Fitting a nanobody to a sulfur carrier protein

How can a binder cover exposed hydrophobic side chains while accommodating the charged ones beside them? That is the problem at this site on the molybdopterin synthase sulfur carrier subunit from Algoriphagus. Every structure and binding effect described here is computed, not measured.

Target: MAEKLIIKAFGMVAEEIGQSEIWLDSVSDTQELLAILKERYPGLEGMKFSLAVDKELVSENQKIDGAREVALLPPFSGG

Starting nanobody: QVQLQESGGGLVQAGGSLRLSCVASGRTSKLAMNVWFRQAPGKERKFVAAIIDTLELSAESVKGRFTISRDNAKNTVHLQMNSLKPEDTAVYYCHSEGFNSGKEYWGKGTQVTVSS

Predicted starting complex, target first:
Amino acid sequence: MAEKLIIKAFGMVAEEIGQSEIWLDSVSDTQELLAILKERYPGLEGMKFSLAVDKELVSENQKIDGAREVALLPPFSGG
Amino acid sequence: QVQLQESGGGLVQAGGSLRLSCVASGRTSKLAMNVWFRQAPGKERKFVAAIIDTLELSAESVKGRFTISRDNAKNTVHLQMNSLKPEDTAVYYCHSEGFNSGKEYWGKGTQVTVSS
């Protein structure tokens, strides 16, 4: 329970990985998270998607140790 | 085919509130994501808020003031806008994406004008 990170996938991202929720060991930042996900699910490598960490949309590499939840979302323009 | 229709825009004084609605019609059973964007004159369209399943997100500039919600029975998404500021003046667009299809749908927009 502690130090586990839940990854929730939506839309075409969920279709690619075949499930809507996965659990990972905690990671230090979003760059590390993406590397782990792309290694486990190679189909994500060429896919665009957005991240939200604990319900906050992120646009750059961001520290996430201590986070409880990351959402993988279909891409949308923030502006 | 899905069509989106926004409503609820208008003129309001600073500090006031508005509630926008976006009604979806057509083959709506696969809509997984609903997003509000806004575009001020001469500026790029910007993210405002999104609802994906039970996850609600909002832009930092509106956090705590705007609340997104969805009524699946009516295929309607709402944006409750409180404590409005002149900077919130824009055309607000409803956007949706189909689960598993990647198809994008856009409304025609509703004008929100906040006077000082």

Residues are numbered sequentially along each chain, without antibody-specific numbering. Each variant is compared with the working design, the best so far.

1. The starting nanobody has no reliably modelled pose, so its CDR3 residue Ser101 has no known partner. What does S101T do? Result: Predicted affinity is essentially unchanged, and the edit is dropped. Thr101 finds no lasting contact with the target.

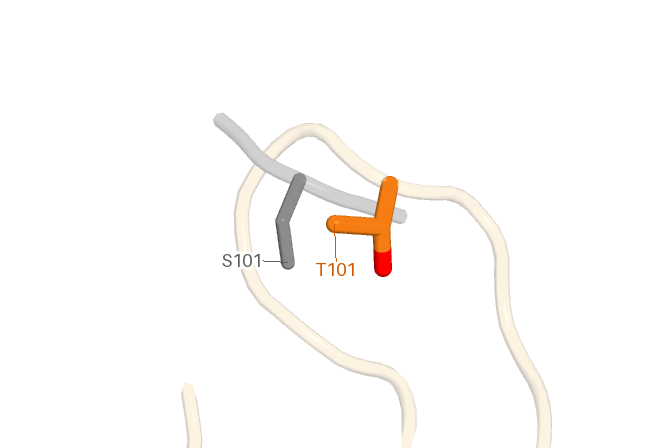
S101T, with no target residue near enough to draw; close-ups show old side chains in gray, new ones in orange and target residues in blue. Each close-up shows one of several predicted models, with close polar atoms joined by dashes; the text goes by what most predictions agree on, which may be fewer bonds.

2. Leu55, in the binder's CDR2, also lacks defined contacts. How does L55Y fare? Result: It is expected to enhance affinity and enters the working design. Tyr55 lies against target Phe10, Lys55, Glu69, Ala71 and Leu73, and hydrogen-bonds to Glu69. An aromatic ring with a polar tip plausibly suits this mixed surface.

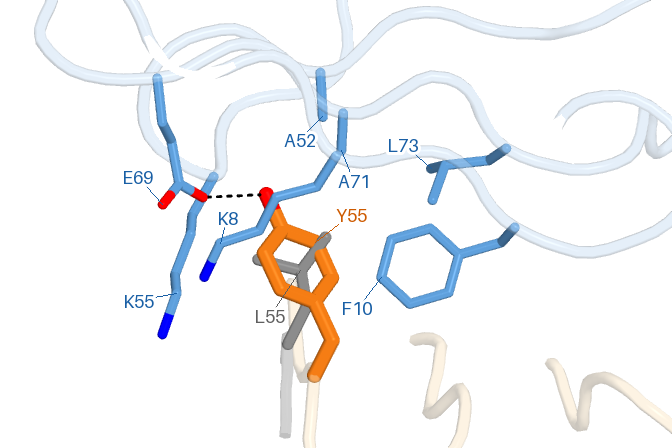
L55Y among target Phe10, Lys55, Glu69, Ala71 and Leu73.

3. Binder Tyr55 occupies that patch, while binder Leu57 touches target Lys55, Leu57 and Leu73. What follows from Y55H with L57F? Result: The pair is expected to reduce affinity and is discarded. No dependable pose remains. Histidine may fall short of target Glu69, or phenylalanine may crowd its neighbors.

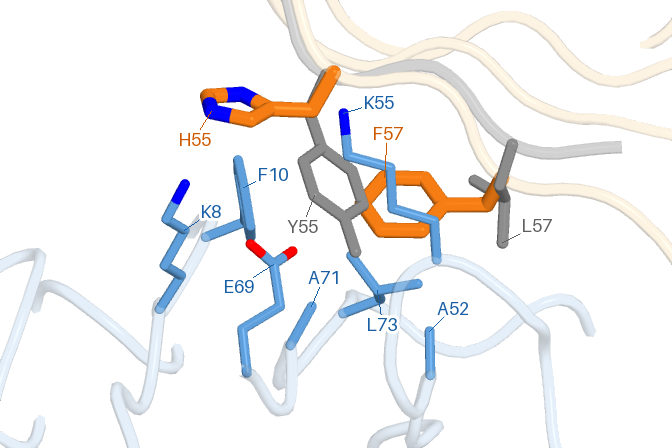
Y55H and L57F near target Phe10, Lys55, Glu69 and Leu73.

4. Binder Leu57 still has those three partners, and CDR3 Phe99 rests on target Gly11. What about L57V with F99K? Result: Enhanced affinity is expected, and both are kept. Val57 touches target Ala52, Lys55, Glu56, Leu57, Leu73 and Phe76, while Lys99 has no steady partner. Binder Ser58 gains backbone hydrogen bonds to target Lys55 and Leu57, and binder Ala50 replaces Phe37 against target Phe76. The shorter valine may let the backbones approach, though its effect is not isolated.

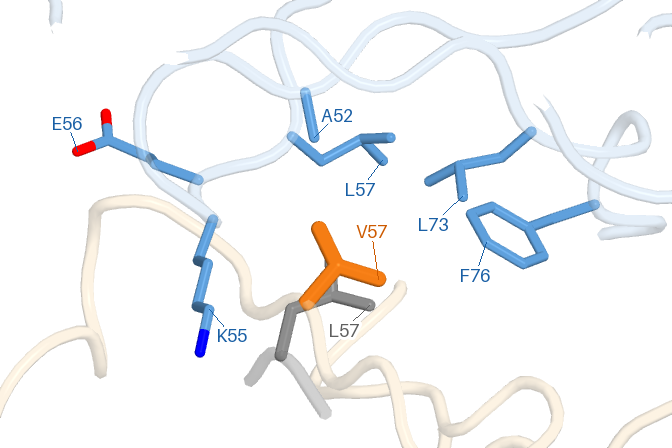
L57V with target Ala52, Leu57, Leu73 and Phe76.

5. The binder's CDR1 residue Met33 covers target Pro74 and Phe76, and binder Glu56 grazes target Lys55. Do M33E and E56S matter? Result: Affinity is expected to stay about level, so neither is kept. Glu33 only brushes target Pro74 and Pro75, and Ser56 remains peripheral. The lost packing has surprisingly little apparent cost.

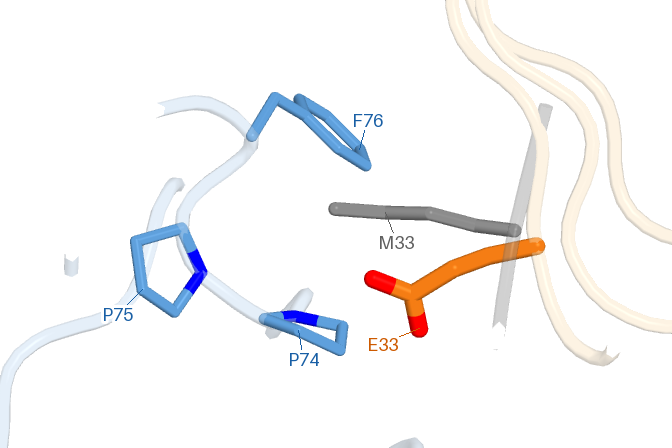
M33E beside target Pro74, Pro75 and Phe76.

6. Binder Val57 nestles by target Ala52, Leu57 and Leu73, while CDR3 Glu97 skims target Ser77. What happens with V57W and E97L? Result: These edits are expected to reduce affinity sharply and are rejected. The pose becomes uncertain. Tryptophan is probably too bulky here, although Leu97 may contribute.

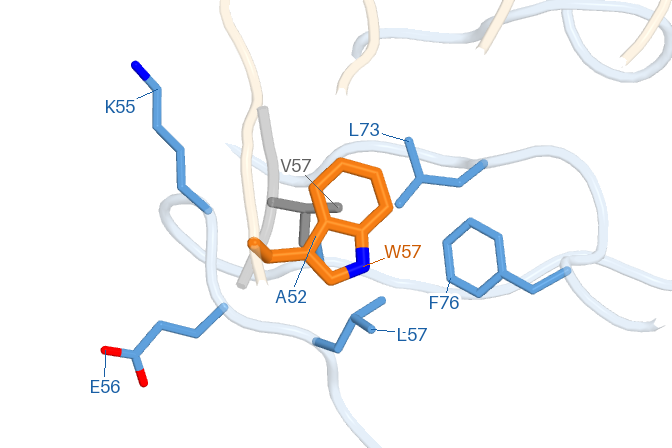
V57W with target Ala52, Leu57, Leu73 and Phe76.

7. Binder Ser58 bonds to the backbone of target Lys55 and Leu57, and binder Glu97 still skims target Ser77. How do S58Y and E97Q compare? Result: They are expected to enhance affinity and are carried forward. Tyr58 preserves both bonds, and Gln97 adds one to the backbone of target Pro75, perhaps because an amide can donate where a carboxylate cannot. Binder Ile52 gains target Pro74, while binder Tyr55 and Val57 shed some packing. Either edit could be responsible.

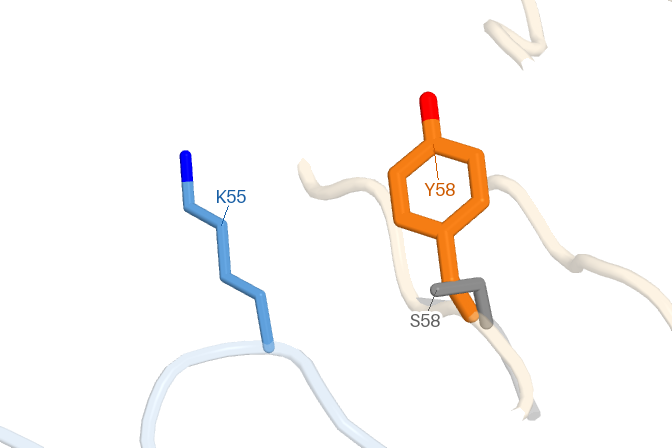
S58Y next to target Lys55.

8. Binder Tyr58 holds that backbone pairing, and binder Ala59 has no regular partner. What comes of Y58W with A59Y? Result: A large reduction in affinity is expected, and the working design stands. Trp58 keeps both bonds and packs against target Lys55, Tyr59 finds no partner, and binder Ile52 loses target Pro74. These small shifts hardly explain the drop.

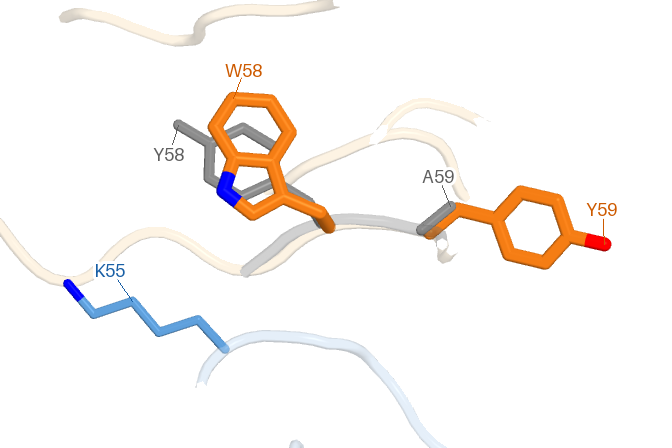
Y58W and A59Y near target Lys55.

9. In CDR2, Ile52 touches target Phe10 and Pro74, Tyr55 bonds to target Glu69, Val57 meets target Ala52, Leu57 and Leu73, and Tyr58 pairs with the target backbone. What if I52Y, Y55V, V57I and Y58L arrive together? Result: The set is expected to reduce affinity greatly and is dropped. The pose shifts, placing Tyr52 on target Phe10, Ala71 and Leu73. Val55 retains only target Lys55, Ile57 only target Leu57, and Leu58 nothing steady. Losing the hydrogen bonds at positions 55 and 58 likely contributes.

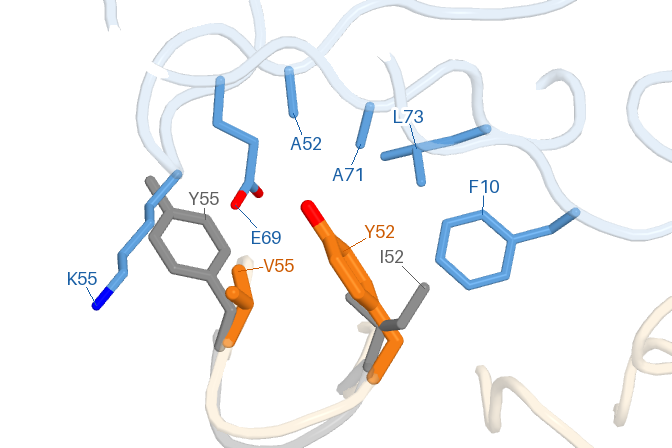
Y55V and I52Y near target Phe10, Glu69 and Leu73, with the old binder laid onto the new pose.

10. Binder Val57 sits on target Ala52, Leu57 and Leu73, beside the two backbone bonds of Tyr58. What do V57M and Y58S bring? Result: Expected affinity is much reduced, so neither stays. Met57 touches target Lys55 and Leu73, and Ser58 bonds only to target Lys55. Serine made both bonds earlier alongside valine, which casts suspicion on the longer methionine.

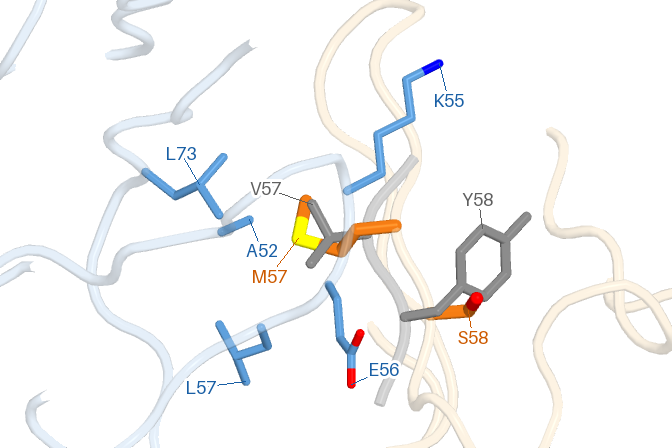
V57M and Y58S with target Ala52, Lys55, Leu57 and Leu73.

11. Binder Tyr55 now spans target Lys8, Phe10, Lys55, Glu69 and Ala71. What is the effect of Y55N alone? Result: It is expected to reduce affinity severely and is rejected. Asn55 touches only target Phe10. Although polar, it seems too short to cover the patch or reach target Glu69.

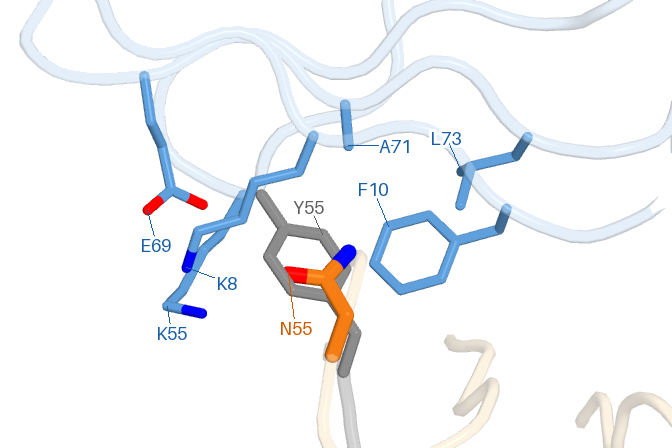
Y55N facing target Lys8, Phe10, Lys55, Glu69 and Ala71.

12. Binder Asp53 just brushes target Phe10, and CDR3 Gly102 has no consistent contact. Where do D53E and G102T lead? Result: Together they are expected to enhance affinity, and both are adopted. Glu53 packs against target Phe10, probably helped by its extra methylene. Thr102 gains no partner, but an indirect effect remains possible.

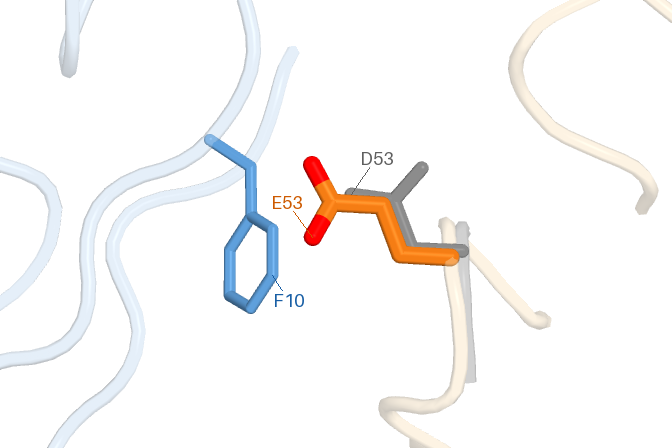
D53E beside target Phe10.

13. Binder Ser101 now lightly touches target Pro74 and Pro75. What does S101T do in this setting? Result: No appreciable change in affinity is expected, and serine stays. Thr101 merely grazes target Pro75, so its added methyl apparently buries little.

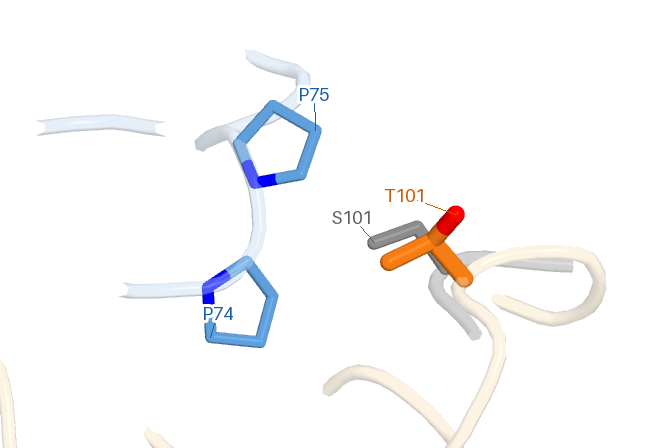
S101T near target Pro74 and Pro75.

14. In CDR3, His95 has no stable partner and Glu104 skims target Ser77. How do H95Q and E104N fare? Result: Predicted affinity holds roughly steady, and the pair is set aside. Gln95 hydrogen-bonds to the backbone of target Ser77, which Asn104 still only skims. A bond to this probably flexible tail may be worth little.

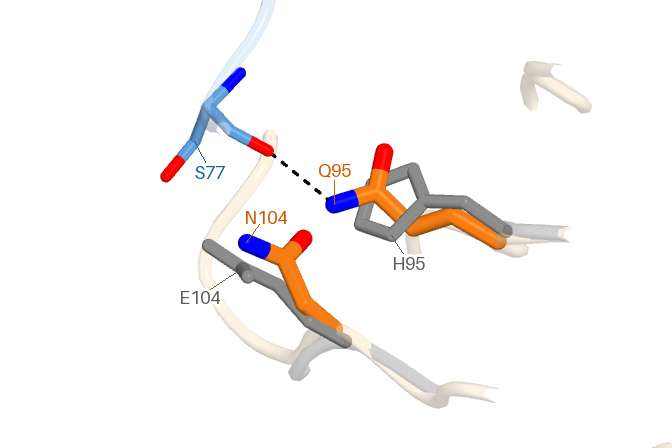
H95Q and E104N around target Ser77.

15. Binder Tyr58 has its two backbone bonds, and Ser101 brushes target Pro74 and Pro75. What about Y58I with S101D? Result: Reduced affinity is expected, and both are discarded. Ile58 loses the bond to target Leu57, Asp101 loses contact, and binder Val57 leaves target Leu73. Binder Lys63 trades a hydrogen bond to target Asp54 for a salt bridge with target Glu56, which apparently cannot offset the loosened pairing.

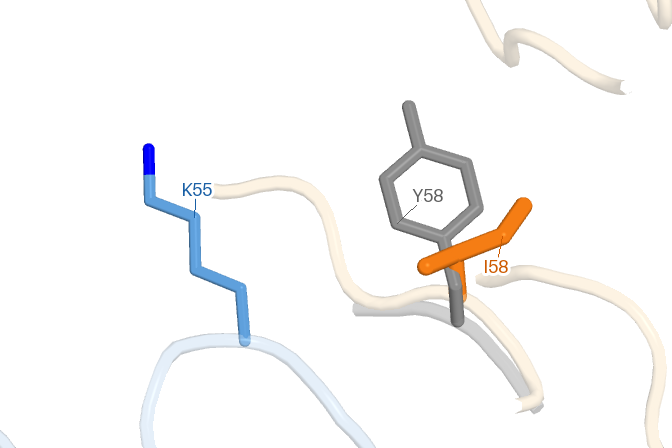
Y58I next to target Lys55.

16. Binder Ile52 touches target Phe10 and Pro74, while Ala32 in CDR1 and Gly98 and Lys103 in CDR3 lack steady partners. What do A32Y, I52V, G98T and K103E do together? Result: They are expected to enhance affinity, and all are kept. Tyr32 packs against target Gly11 and Pro74 and hydrogen-bonds to the Gly11 backbone. Val52 retains only target Phe10, Thr98 and Glu103 stay unengaged, and binder Ser101 settles onto target Pro75. Tyrosine reaching backbone left exposed by glycine is a plausible, unproven reason.

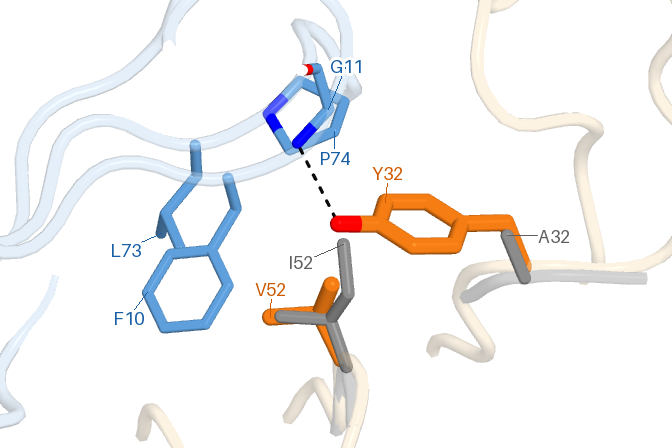
I52V and A32Y with target Phe10, Gly11, Leu73 and Pro74.

This last variant is the best overall, with a confidently modelled interface and far higher predicted affinity than the start.

Final nanobody: QVQLQESGGGLVQAGGSLRLSCVASGRTSKLYMNVWFRQAPGKERKFVAAIVETYEVYAESVKGRFTISRDNAKNTVHLQMNSLKPEDTAVYYCHSQTKNSTEEYWGKGTQVTVSS

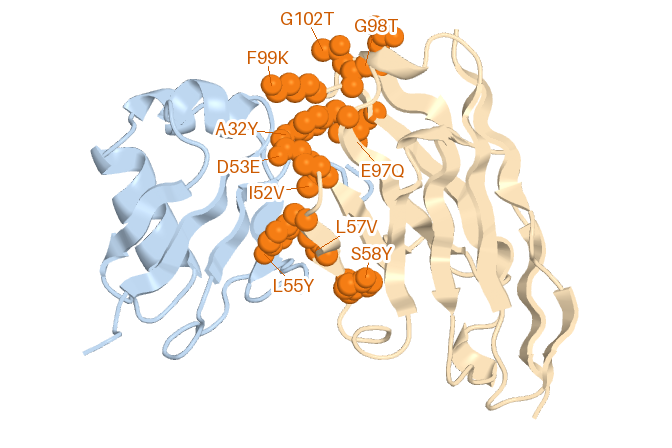
The final complex, with the target pale blue, the binder pale orange and side chains that differ from the start as orange spheres.

What does this target want? The predictions most clearly favor tyrosine at binder position 55, covering the patch around target Phe10 and bonding to target Glu69. They also favor a compact valine at 57 against target Ala52, Leu57 and Leu73, with Tyr58 pairing backbone to backbone beside it.

Support for the other binder positions is less direct. Val52 and Glu53 supply packing against target Phe10, while Tyr32 and Gln97 offer hydrogen bonds to the target backbone. Hydrophobic Met33, Val35, Phe37 and Phe47 surround target Phe76, although Met33 appears replaceable. In the final model, binder Lys99 also forms a salt bridge with target Glu15.

The predictions disfavor smaller side chains at binder position 55, and combinations that enlarge 57 or replace Tyr58. They give little reward for a threonine at 101 or an extra hydrogen bond to target Ser77.